The target was a nucleotidyltransferase domain-containing protein from a Candidatus Woesearchaeota archaeon.

Target sequence: MKSLPKLGQEEYIKSSQDKETKRWSIGLNRNNPQIMQLKKIDNLRLIYESNLADYLEEKFAETTIILFGSYSRGEDIINSDIDIAIIGRKDKLIDLSSYENILERKININCYDSLKNINKHLKENLFNGILLAGGFEI

Starting antibody Fv, with heavy (H:) and light (L:) chains each numbered sequentially: VH: EVQLVQSGAEVKKPGSSVKVSCKASGGTFSRVRINWVRQAPGQGLEWMGGIIPSAGRTNYAQKFQGRVTITADESTSTAYMELSSLRSEDTAVYFCARTDISGGELKEIWGQGTMVTVSS VL: QSVLTQPPSASGTPGLRVTISCSGSSSKVDIPGFNWYQHLPGTAPKLLIHSYNKRSSGVPDRFSGSKSGTSASLAISGLQSEDEADYYCAALDKSDRVRVFGGGTKLTVL

Here is the predicted structure of the unmutated complex.
Amino acid sequence: MKSLPKLGQEEYIKSSQDKETKRWSIGLNRNNPQIMQLKKIDNLRLIYESNLADYLEEKFAETTIILFGSYSRGEDIINSDIDIAIIGRKDKLIDLSSYENILERKININCYDSLKNINKHLKENLFNGILLAGGFEI
Amino acid sequence: EVQLVQSGAEVKKPGSSVKVSCKASGGTFSRVRINWVRQAPGQGLEWMGGIIPSAGRTNYAQKFQGRVTITADESTSTAYMELSSLRSEDTAVYFCARTDISGGELKEIWGQGTMVTVSS
Amino acid sequence: QSVLTQPPSASGTPGLRVTISCSGSSSKVDIPGFNWYQHLPGTAPKLLIHSYNKRSSGVPDRFSGSKSGTSASLAISGLQSEDEADYYCAALDKSDRVRVFGGGTKLTVL
Repeated sequence: MKSLPKLGQEEYIKSSQDKETKRWSIGLNRNNPQIMQLKKIDNLRLIYESNLADYLEEKFAETTIILFGSYSRGEDIINSDIDIAIIGRKDKLIDLSSYENILERKININCYDSLKNINKHLKENLFNGILLAGGFEI
Repeated sequence: EVQLVQSGAEVKKPGSSVKVSCKASGGTFSRVRINWVRQAPGQGLEWMGGIIPSAGRTNYAQKFQGRVTITADESTSTAYMELSSLRSEDTAVYFCARTDISGGELKEIWGQGTMVTVSS
Repeated sequence: QSVLTQPPSASGTPGLRVTISCSGSSSKVDIPGFNWYQHLPGTAPKLLIHSYNKRSSGVPDRFSGSKSGTSASLAISGLQSEDEADYYCAALDKSDRVRVFGGGTKLTVL
């Protein structure tokens, strides 16, 4: 049995210290493509472990739910949001504060009645995302 | 019922390191965040850093970056905080806290605290 | 690093309501995970309120939280002598995901 490597190793993180203030800076090492894939997997794990995916499916029953944007691609930076698309219904306010606390990020819910009303650029972003529930009818 | 049991009090010399453990009894580190918070004598609470053990993700307060290392072992349900290059101002009670990251209702429990005294 | 400002002390009369404020010192702070803790000296802190206004399990409903802009408030109604404690707010600085505690408020019940 093998487990996935955990983030936090030197090759996944760049760090440096400001010589004058002695402050540390940490950023993602974007030069290693495997780092993005491993971070994508860890991000997805947190979406399920927090029960955010189940919560969204409960609140938006019988819709297509997509995780998209930088978080879905493992390209997120420290202050990146979590972007969610809901296909098949109008805007609905739901309480996300506990999940934002757990995941330490703002969660944006974007509702669309259908894919027909979505511009090509956004539609490409959605198709490059991760399907959490439902599916596409092409 | 999950309880957090921390290692015992320590007396350390300046320049040395301390490693405090925090073991969950009656539960696991599945779907949790572990945070480390200290309180120096006469001072308020100060967050040091934390870890999500399932993802191995850590973050640290800038003040402790470079001196603190937080790790966790899911198989033993134990988290560790190591603070290096100790100074007298690091004298404090060190707490671990476990937050359930399964959404809906946030549950958090705290260990009993570990007194670390740094004196020459 | 962001600073959370609390009054250093507060007092209240048994049976009445007291409010403890907490505010960020920087307009760039977005604090989605605002929490309140009760701390009795010699014990571990206890989470009272998480996510601005959600009571932790087992916390009496006379404890409540609210937010206004980048500020938060803890209110204790029906004040009791056992409510005398130190109270801390805590929040996440979203820009660097550092957690900060306020300086604490010592509540005296008179």

Nothing was measured experimentally; all structures and binding effects were computational predictions.

## Candidate 1: H:Ser54 and L:Ser51

The first candidate combined H:p.Ser54Gln and L:p.Ser51Tyr. H:Ser54, in CDR-H2, had hydrogen-bonded to target Glu49 and, through its backbone, to Lys6 and Arg45. L:Ser51, in CDR-L2, had rested against target Ser97 and hydrogen-bonded to Asn101.

Should the binder carry both, the prediction ran, its affinity would fall sharply. No reliable pose emerged. Either larger side chain might have crowded a site suited to serine.

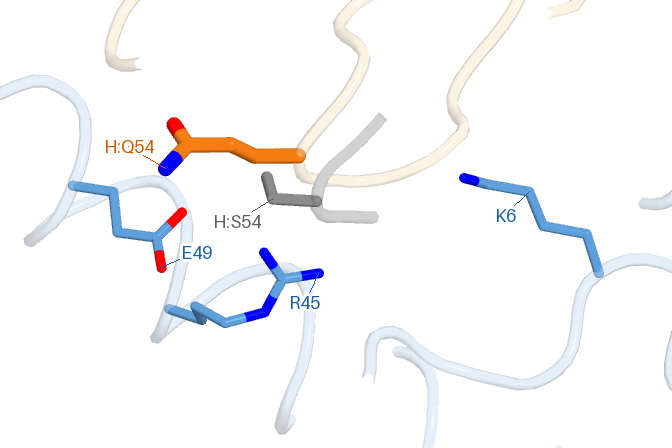
H:p.Ser54Gln near target Lys6, Arg45 and Glu49, with the old side chain gray, the new one orange and target residues blue. Each close-up shows one of several predicted models, with close polar atoms joined by dashes; some don't hold up in repeat predictions, and the text doesn't count them.

## Candidate 2: H:Ala55 and L:Ser51

H:p.Ala55Tyr was paired with L:p.Ser51Leu. H:Ala55, in CDR-H2, had only grazed target Lys6, Leu7, Asp42 and Arg45, while L:Ser51 had bonded to target Asn101.

Predicted binding went down steeply, and the complex could not be modelled with confidence. Leucine lacked serine's hydroxyl and tyrosine may have been too bulky, but their effects were inseparable.

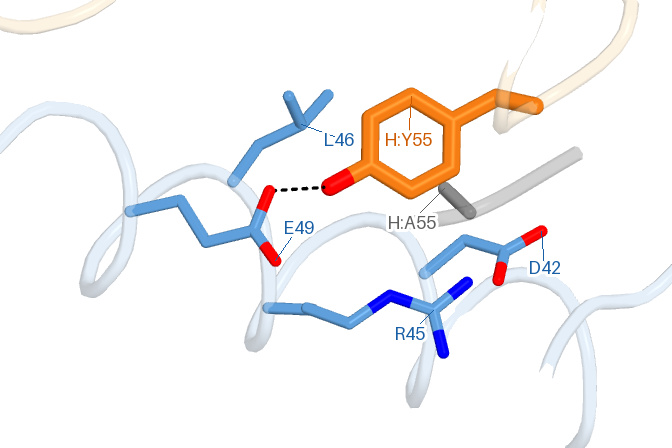
H:p.Ala55Tyr beside target Asp42, Arg45, Leu46 and Glu49.

## Candidate 3: H:Pro53 and L:Lys54

Next came H:p.Pro53Ile with L:p.Lys54Phe. The backbone of H:Pro53, in CDR-H2, had hydrogen-bonded to target Lys6, and L:Lys54, in CDR-L2, had formed a salt bridge with target Asp95.

Incorporating the pair greatly reduced predicted affinity and left the pose uncertain. Losing proline's rigidity, lysine's charge or both could have been responsible.

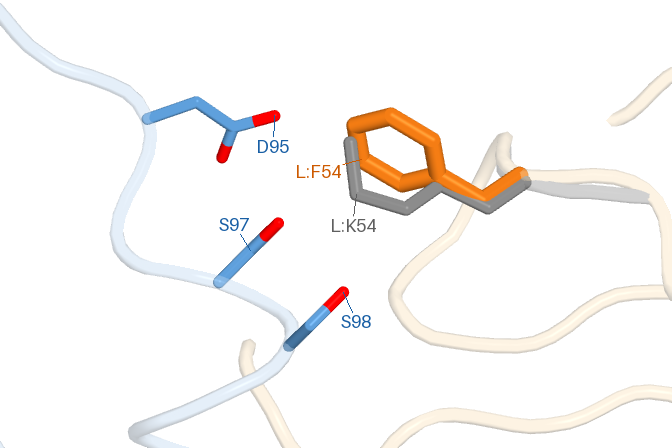
L:p.Lys54Phe, laid onto the parent pose, near target Asp95, Ser97 and Ser98.

## Candidate 4: H:Gly56

H:p.Gly56Asp added a carboxylate to CDR-H2, where glycine had brushed target Lys6 and Leu7.

The computed verdict was a loss in affinity. H:Asp56 found no lasting partner, and the backbone bond from H:Pro53 to target Lys6 disappeared. Aspartate's size or charge may have displaced the loop.

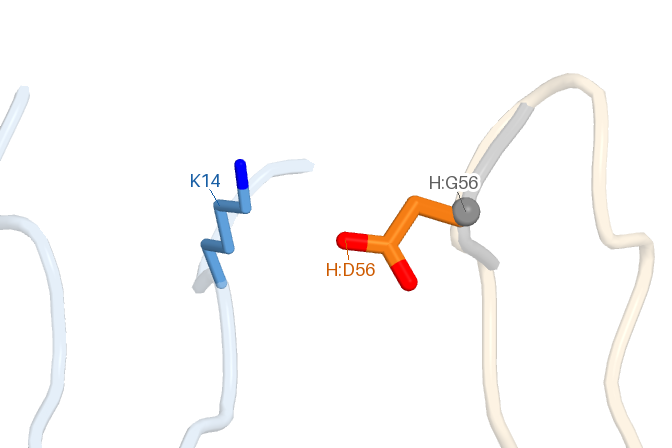
H:p.Gly56Asp near target Lys14, with the parent binder laid onto the new pose.

## Candidate 5: H:Gly103

H:p.Gly103His altered CDR-H3, where glycine had made a backbone-to-backbone hydrogen bond with target Ser50.

When it was introduced into the parent sequence, predicted binding declined. Histidine held no steady contact, and the backbone of H:Ser54 lost target Lys6. Such close approach of the main chains probably depended on glycine's small size or flexibility.

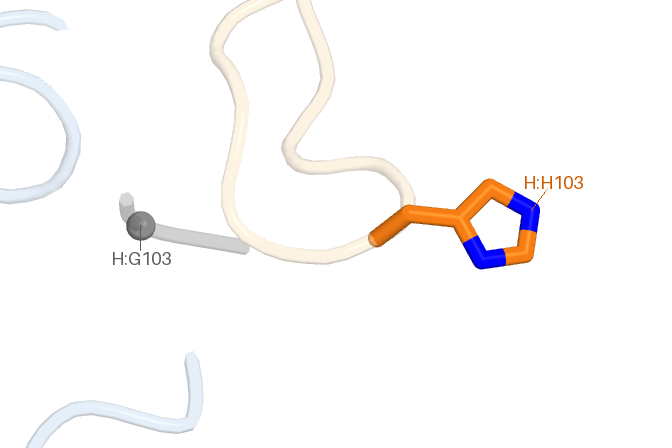
H:p.Gly103His, with the parent binder laid onto the new pose and no target residue close enough to draw.

## Candidate 6: H:Gly56

H:p.Gly56Ala placed a methyl group on the glycine that had skimmed target Lys6 and Leu7.

Should the binder carry it, affinity was expected to hold roughly steady. Alanine lightly touched target Gly8 and Gln9, and H:Thr58 gained a backbone hydrogen bond to that glutamine. A small neutral group seemed tolerable where aspartate had not been, but it was not kept.

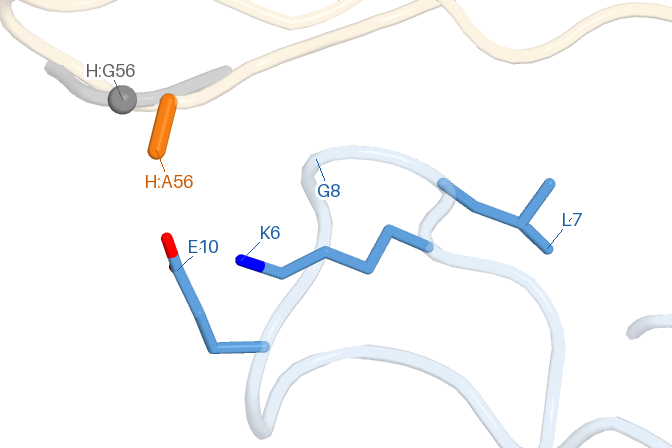
H:p.Gly56Ala beside target Lys6, Leu7, Gly8 and Glu10.

## Candidate 7: L:Ser51 and L:Leu92

L:p.Ser51Arg accompanied L:p.Leu92Pro. The serine had contacted target Ser97 and Asn101, and the leucine, in CDR-L3, had lain against target Glu104.

Modelled binding dropped heavily, with no dependable pose. Arginine might have overfilled the serine site, or proline might have distorted CDR-L3.

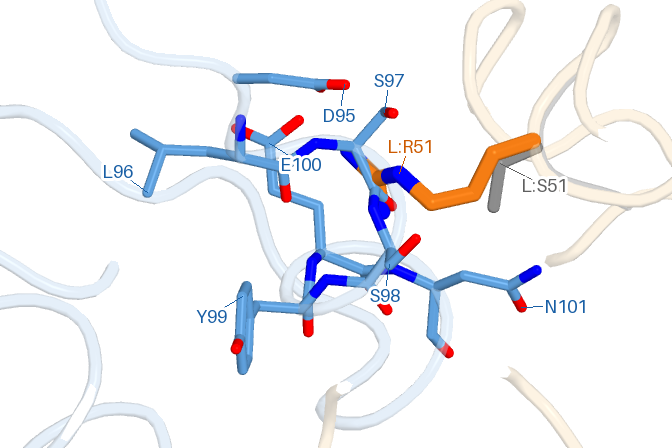
L:p.Ser51Arg, laid onto the parent pose, near target Asp95, Ser97 and Asn101.

## Candidate 8: L:Ser51 and L:Ser95

L:p.Ser51Gln was combined with L:p.Ser95Ala. L:Ser51 had bonded to target Asn101, whereas L:Ser95, in CDR-L3, had merely grazed target Ile78 and Asn79.

Incorporating both cut predicted affinity severely, and no pose was convincing. Suspicion fell on L:Ser51, replaced in several poorly faring pairs, though it had not yet been changed alone.

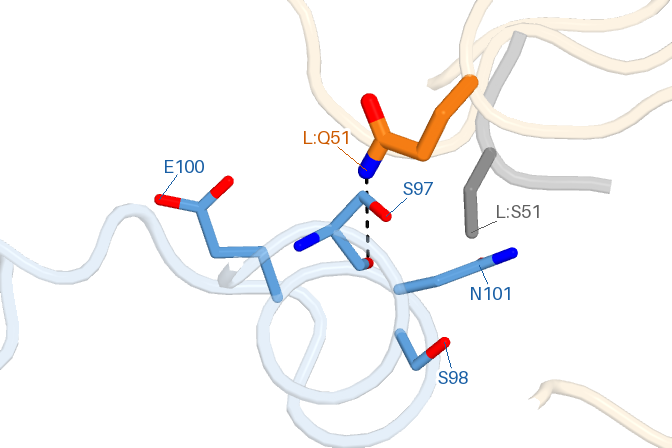
L:p.Ser51Gln among target Ser97, Ser98, Glu100 and Asn101.

## Candidate 9: L:Ser51

L:p.Ser51Tyr was tried by itself, replacing the serine that had met target Ser97 and Asn101.

The prediction pointed to weaker binding, again without a trustworthy pose. Tyrosine alone was therefore unfavorable, probably because its ring could not fit where the short hydroxyl side chain had. The larger decline of candidate 1 suggested that H:p.Ser54Gln had added a cost.

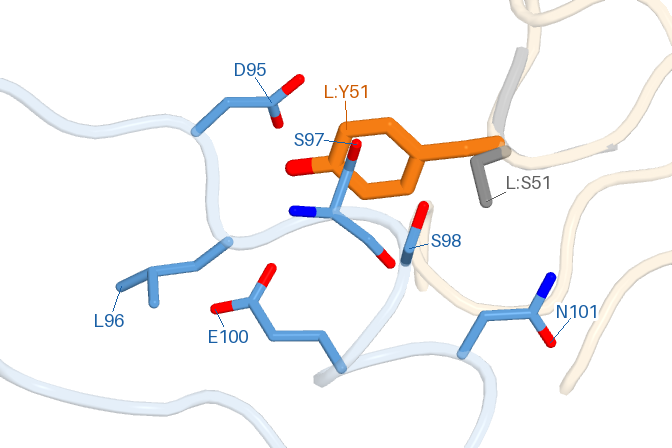
L:p.Ser51Tyr, laid onto the parent pose, near target Ser97, Ser98 and Asn101.

## Candidate 10: L:Gly33

L:p.Gly33Asn introduced an amide into CDR-L1, where glycine had made only glancing contact with target Asn101.

When it entered the parent sequence, predicted binding improved, and the replacement was carried forward. Asparagine settled against target Glu100 and Asn101, apparently filling spare room on a polar helix surface. This seemed to outweigh the loss of H:Ser54's backbone bond to target Lys6 and H:Arg57's packing against target Leu46.

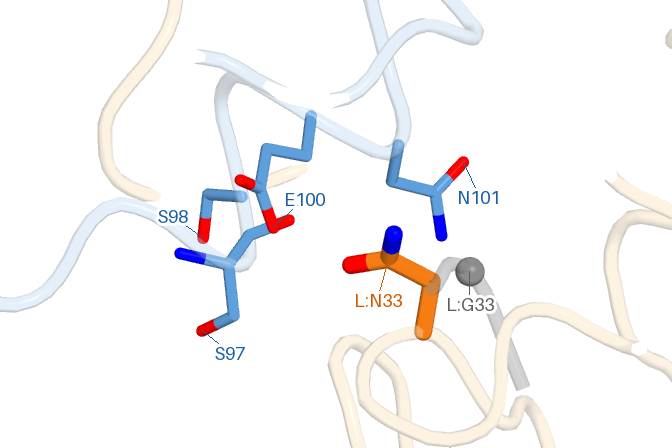
L:p.Gly33Asn beside target Ser97, Ser98, Glu100 and Asn101.

## Candidate 11: L:Leu92

L:p.Leu92Asp replaced the leucine that had leaned on target Glu104.

Should the new parent sequence carry it, affinity was predicted to fall steeply. No reliable pose was found. Aspartate probably gave up nonpolar packing while bringing a negative charge close to the glutamate.

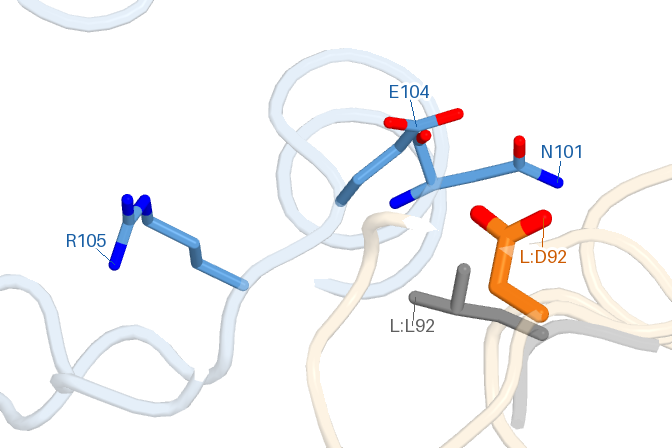
L:p.Leu92Asp, laid onto the parent pose, near target Asn101, Glu104 and Arg105.

## Candidate 12: H:Arg33

H:p.Arg33Tyr changed a CDR-H1 arginine that had packed against target Glu104 and formed a salt bridge with it.

Computed binding went far down, and the pose became uncertain. Neutral tyrosine could not preserve the salt bridge, suggesting that this site needed a positive charge.

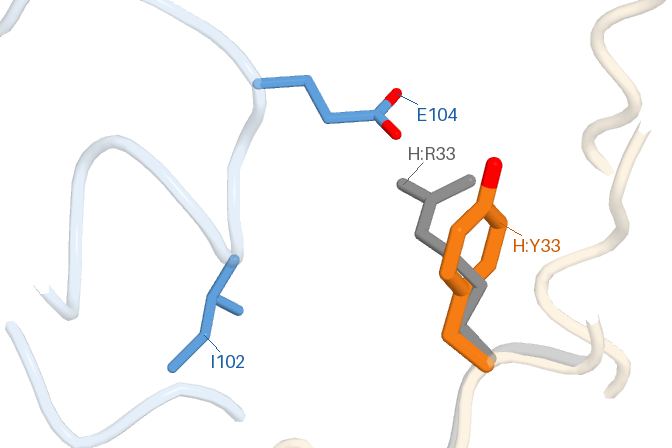
H:p.Arg33Tyr, laid onto the parent pose, near target Ile102 and Glu104.

## Candidate 13: H:Arg33 and H:Ala55

H:p.Arg33Lys came with H:p.Ala55Val. The arginine had paired with target Glu104, and the alanine by now rested against target Asp42.

Incorporating both boosted predicted affinity greatly, and this candidate became the parent sequence. Lysine kept the salt bridge, although L:Arg99 lost its own to the same glutamate. Valine touched target Leu46 as well as Asp42. Retained charge and a modestly larger hydrophobic group plausibly suited these sites, but neither replacement could be credited alone.

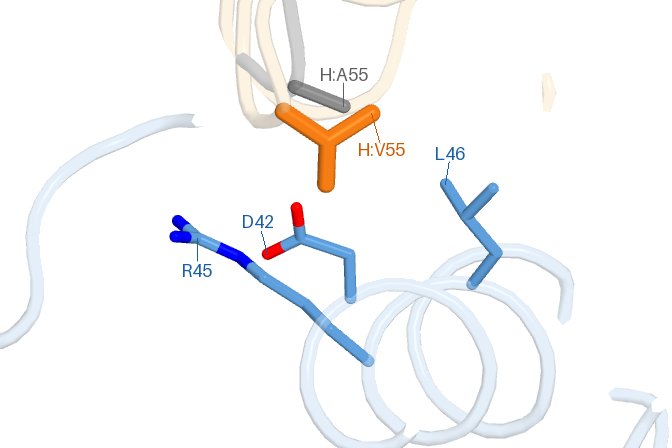
H:p.Ala55Val against target Asp42, Arg45 and Leu46.

## Candidate 14: L:Lys54

L:p.Lys54His replaced the lysine that had formed a salt bridge with target Asp95.

The computed reading was a loss in affinity. Histidine hydrogen-bonded to target Asp95 and Ser97, while L:Arg97 gained packing on target Ile78 but lost contact with Asn79 and its salt bridge to Asp81. Hydrogen bonds from a largely neutral ring probably could not make up for the lost charge pairing.

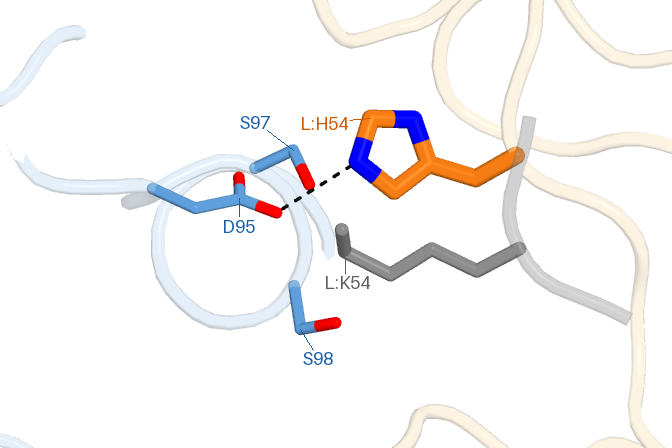
L:p.Lys54His near target Asp95, Ser97 and Ser98.

## Candidate 15: H:Ile52

H:p.Ile52Phe enlarged a CDR-H2 residue that had rested on target Leu46.

When it was introduced into the parent sequence, predicted binding improved, and it was retained. Phenylalanine kept the same partner. H:Asn59 gained a hydrogen bond to target Glu104, and L:Arg99 regained its salt bridge there and bonded to the backbone of target Asn101. The ring may have covered the leucine better and helped seat these neighbors.

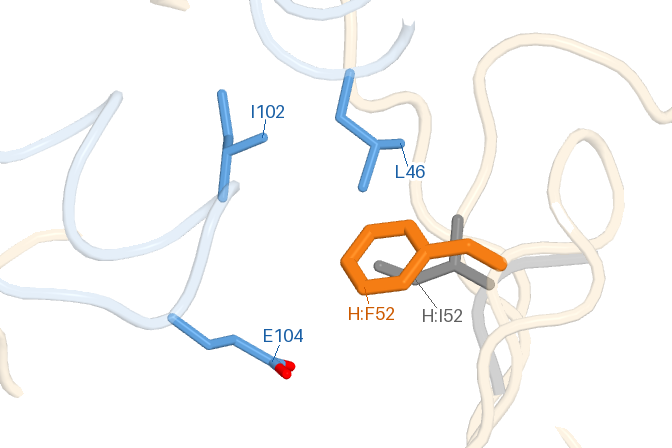
H:p.Ile52Phe near target Leu46, Ile102 and Glu104.

## The resulting design

Candidate 15 was the best overall, carrying H:p.Arg33Lys, H:p.Ile52Phe, H:p.Ala55Val and L:p.Gly33Asn. Its interface was modelled with confidence, and its predicted binding far exceeded that of the starting design.

Final sequence: VH: EVQLVQSGAEVKKPGSSVKVSCKASGGTFSRVKINWVRQAPGQGLEWMGGIFPSVGRTNYAQKFQGRVTITADESTSTAYMELSSLRSEDTAVYFCARTDISGGELKEIWGQGTMVTVSS VL: QSVLTQPPSASGTPGLRVTISCSGSSSKVDIPNFNWYQHLPGTAPKLLIHSYNKRSSGVPDRFSGSKSGTSASLAISGLQSEDEADYYCAALDKSDRVRVFGGGTKLTVL

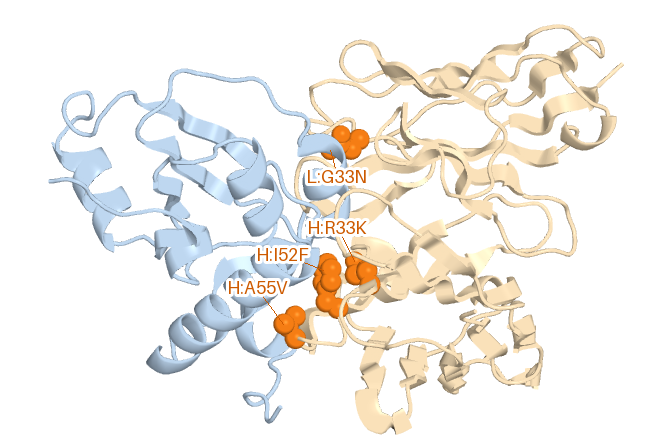
The final complex, with the target pale blue, the binder pale orange and the changed side chains as orange spheres.

## What the predictions favored

The predictions favored positive side chains facing the target's acids: H:Lys33 and L:Arg99 at Glu104, and L:Lys54 at Asp95. They favored hydrophobic cover for target Leu46 from H:Phe52 and H:Val55, while H:Ile101 and H:Leu106 remained against target Ile102 and L:Leu92 against Glu104.

Along the target helix from Ser97 to Asn101, compact polar residues suited best, namely L:Asn33, L:Asn35 and L:Ser51. Small residues also belonged at H:Gly103, against target Ser50, and probably at H:Ser54, beside target Arg45 and Glu49.

The changes to avoid were bulk at L:Ser51 or H:Gly103, aspartate at H:Gly56 or L:Leu92, and loss of the positive charge at H:Lys33 or L:Lys54.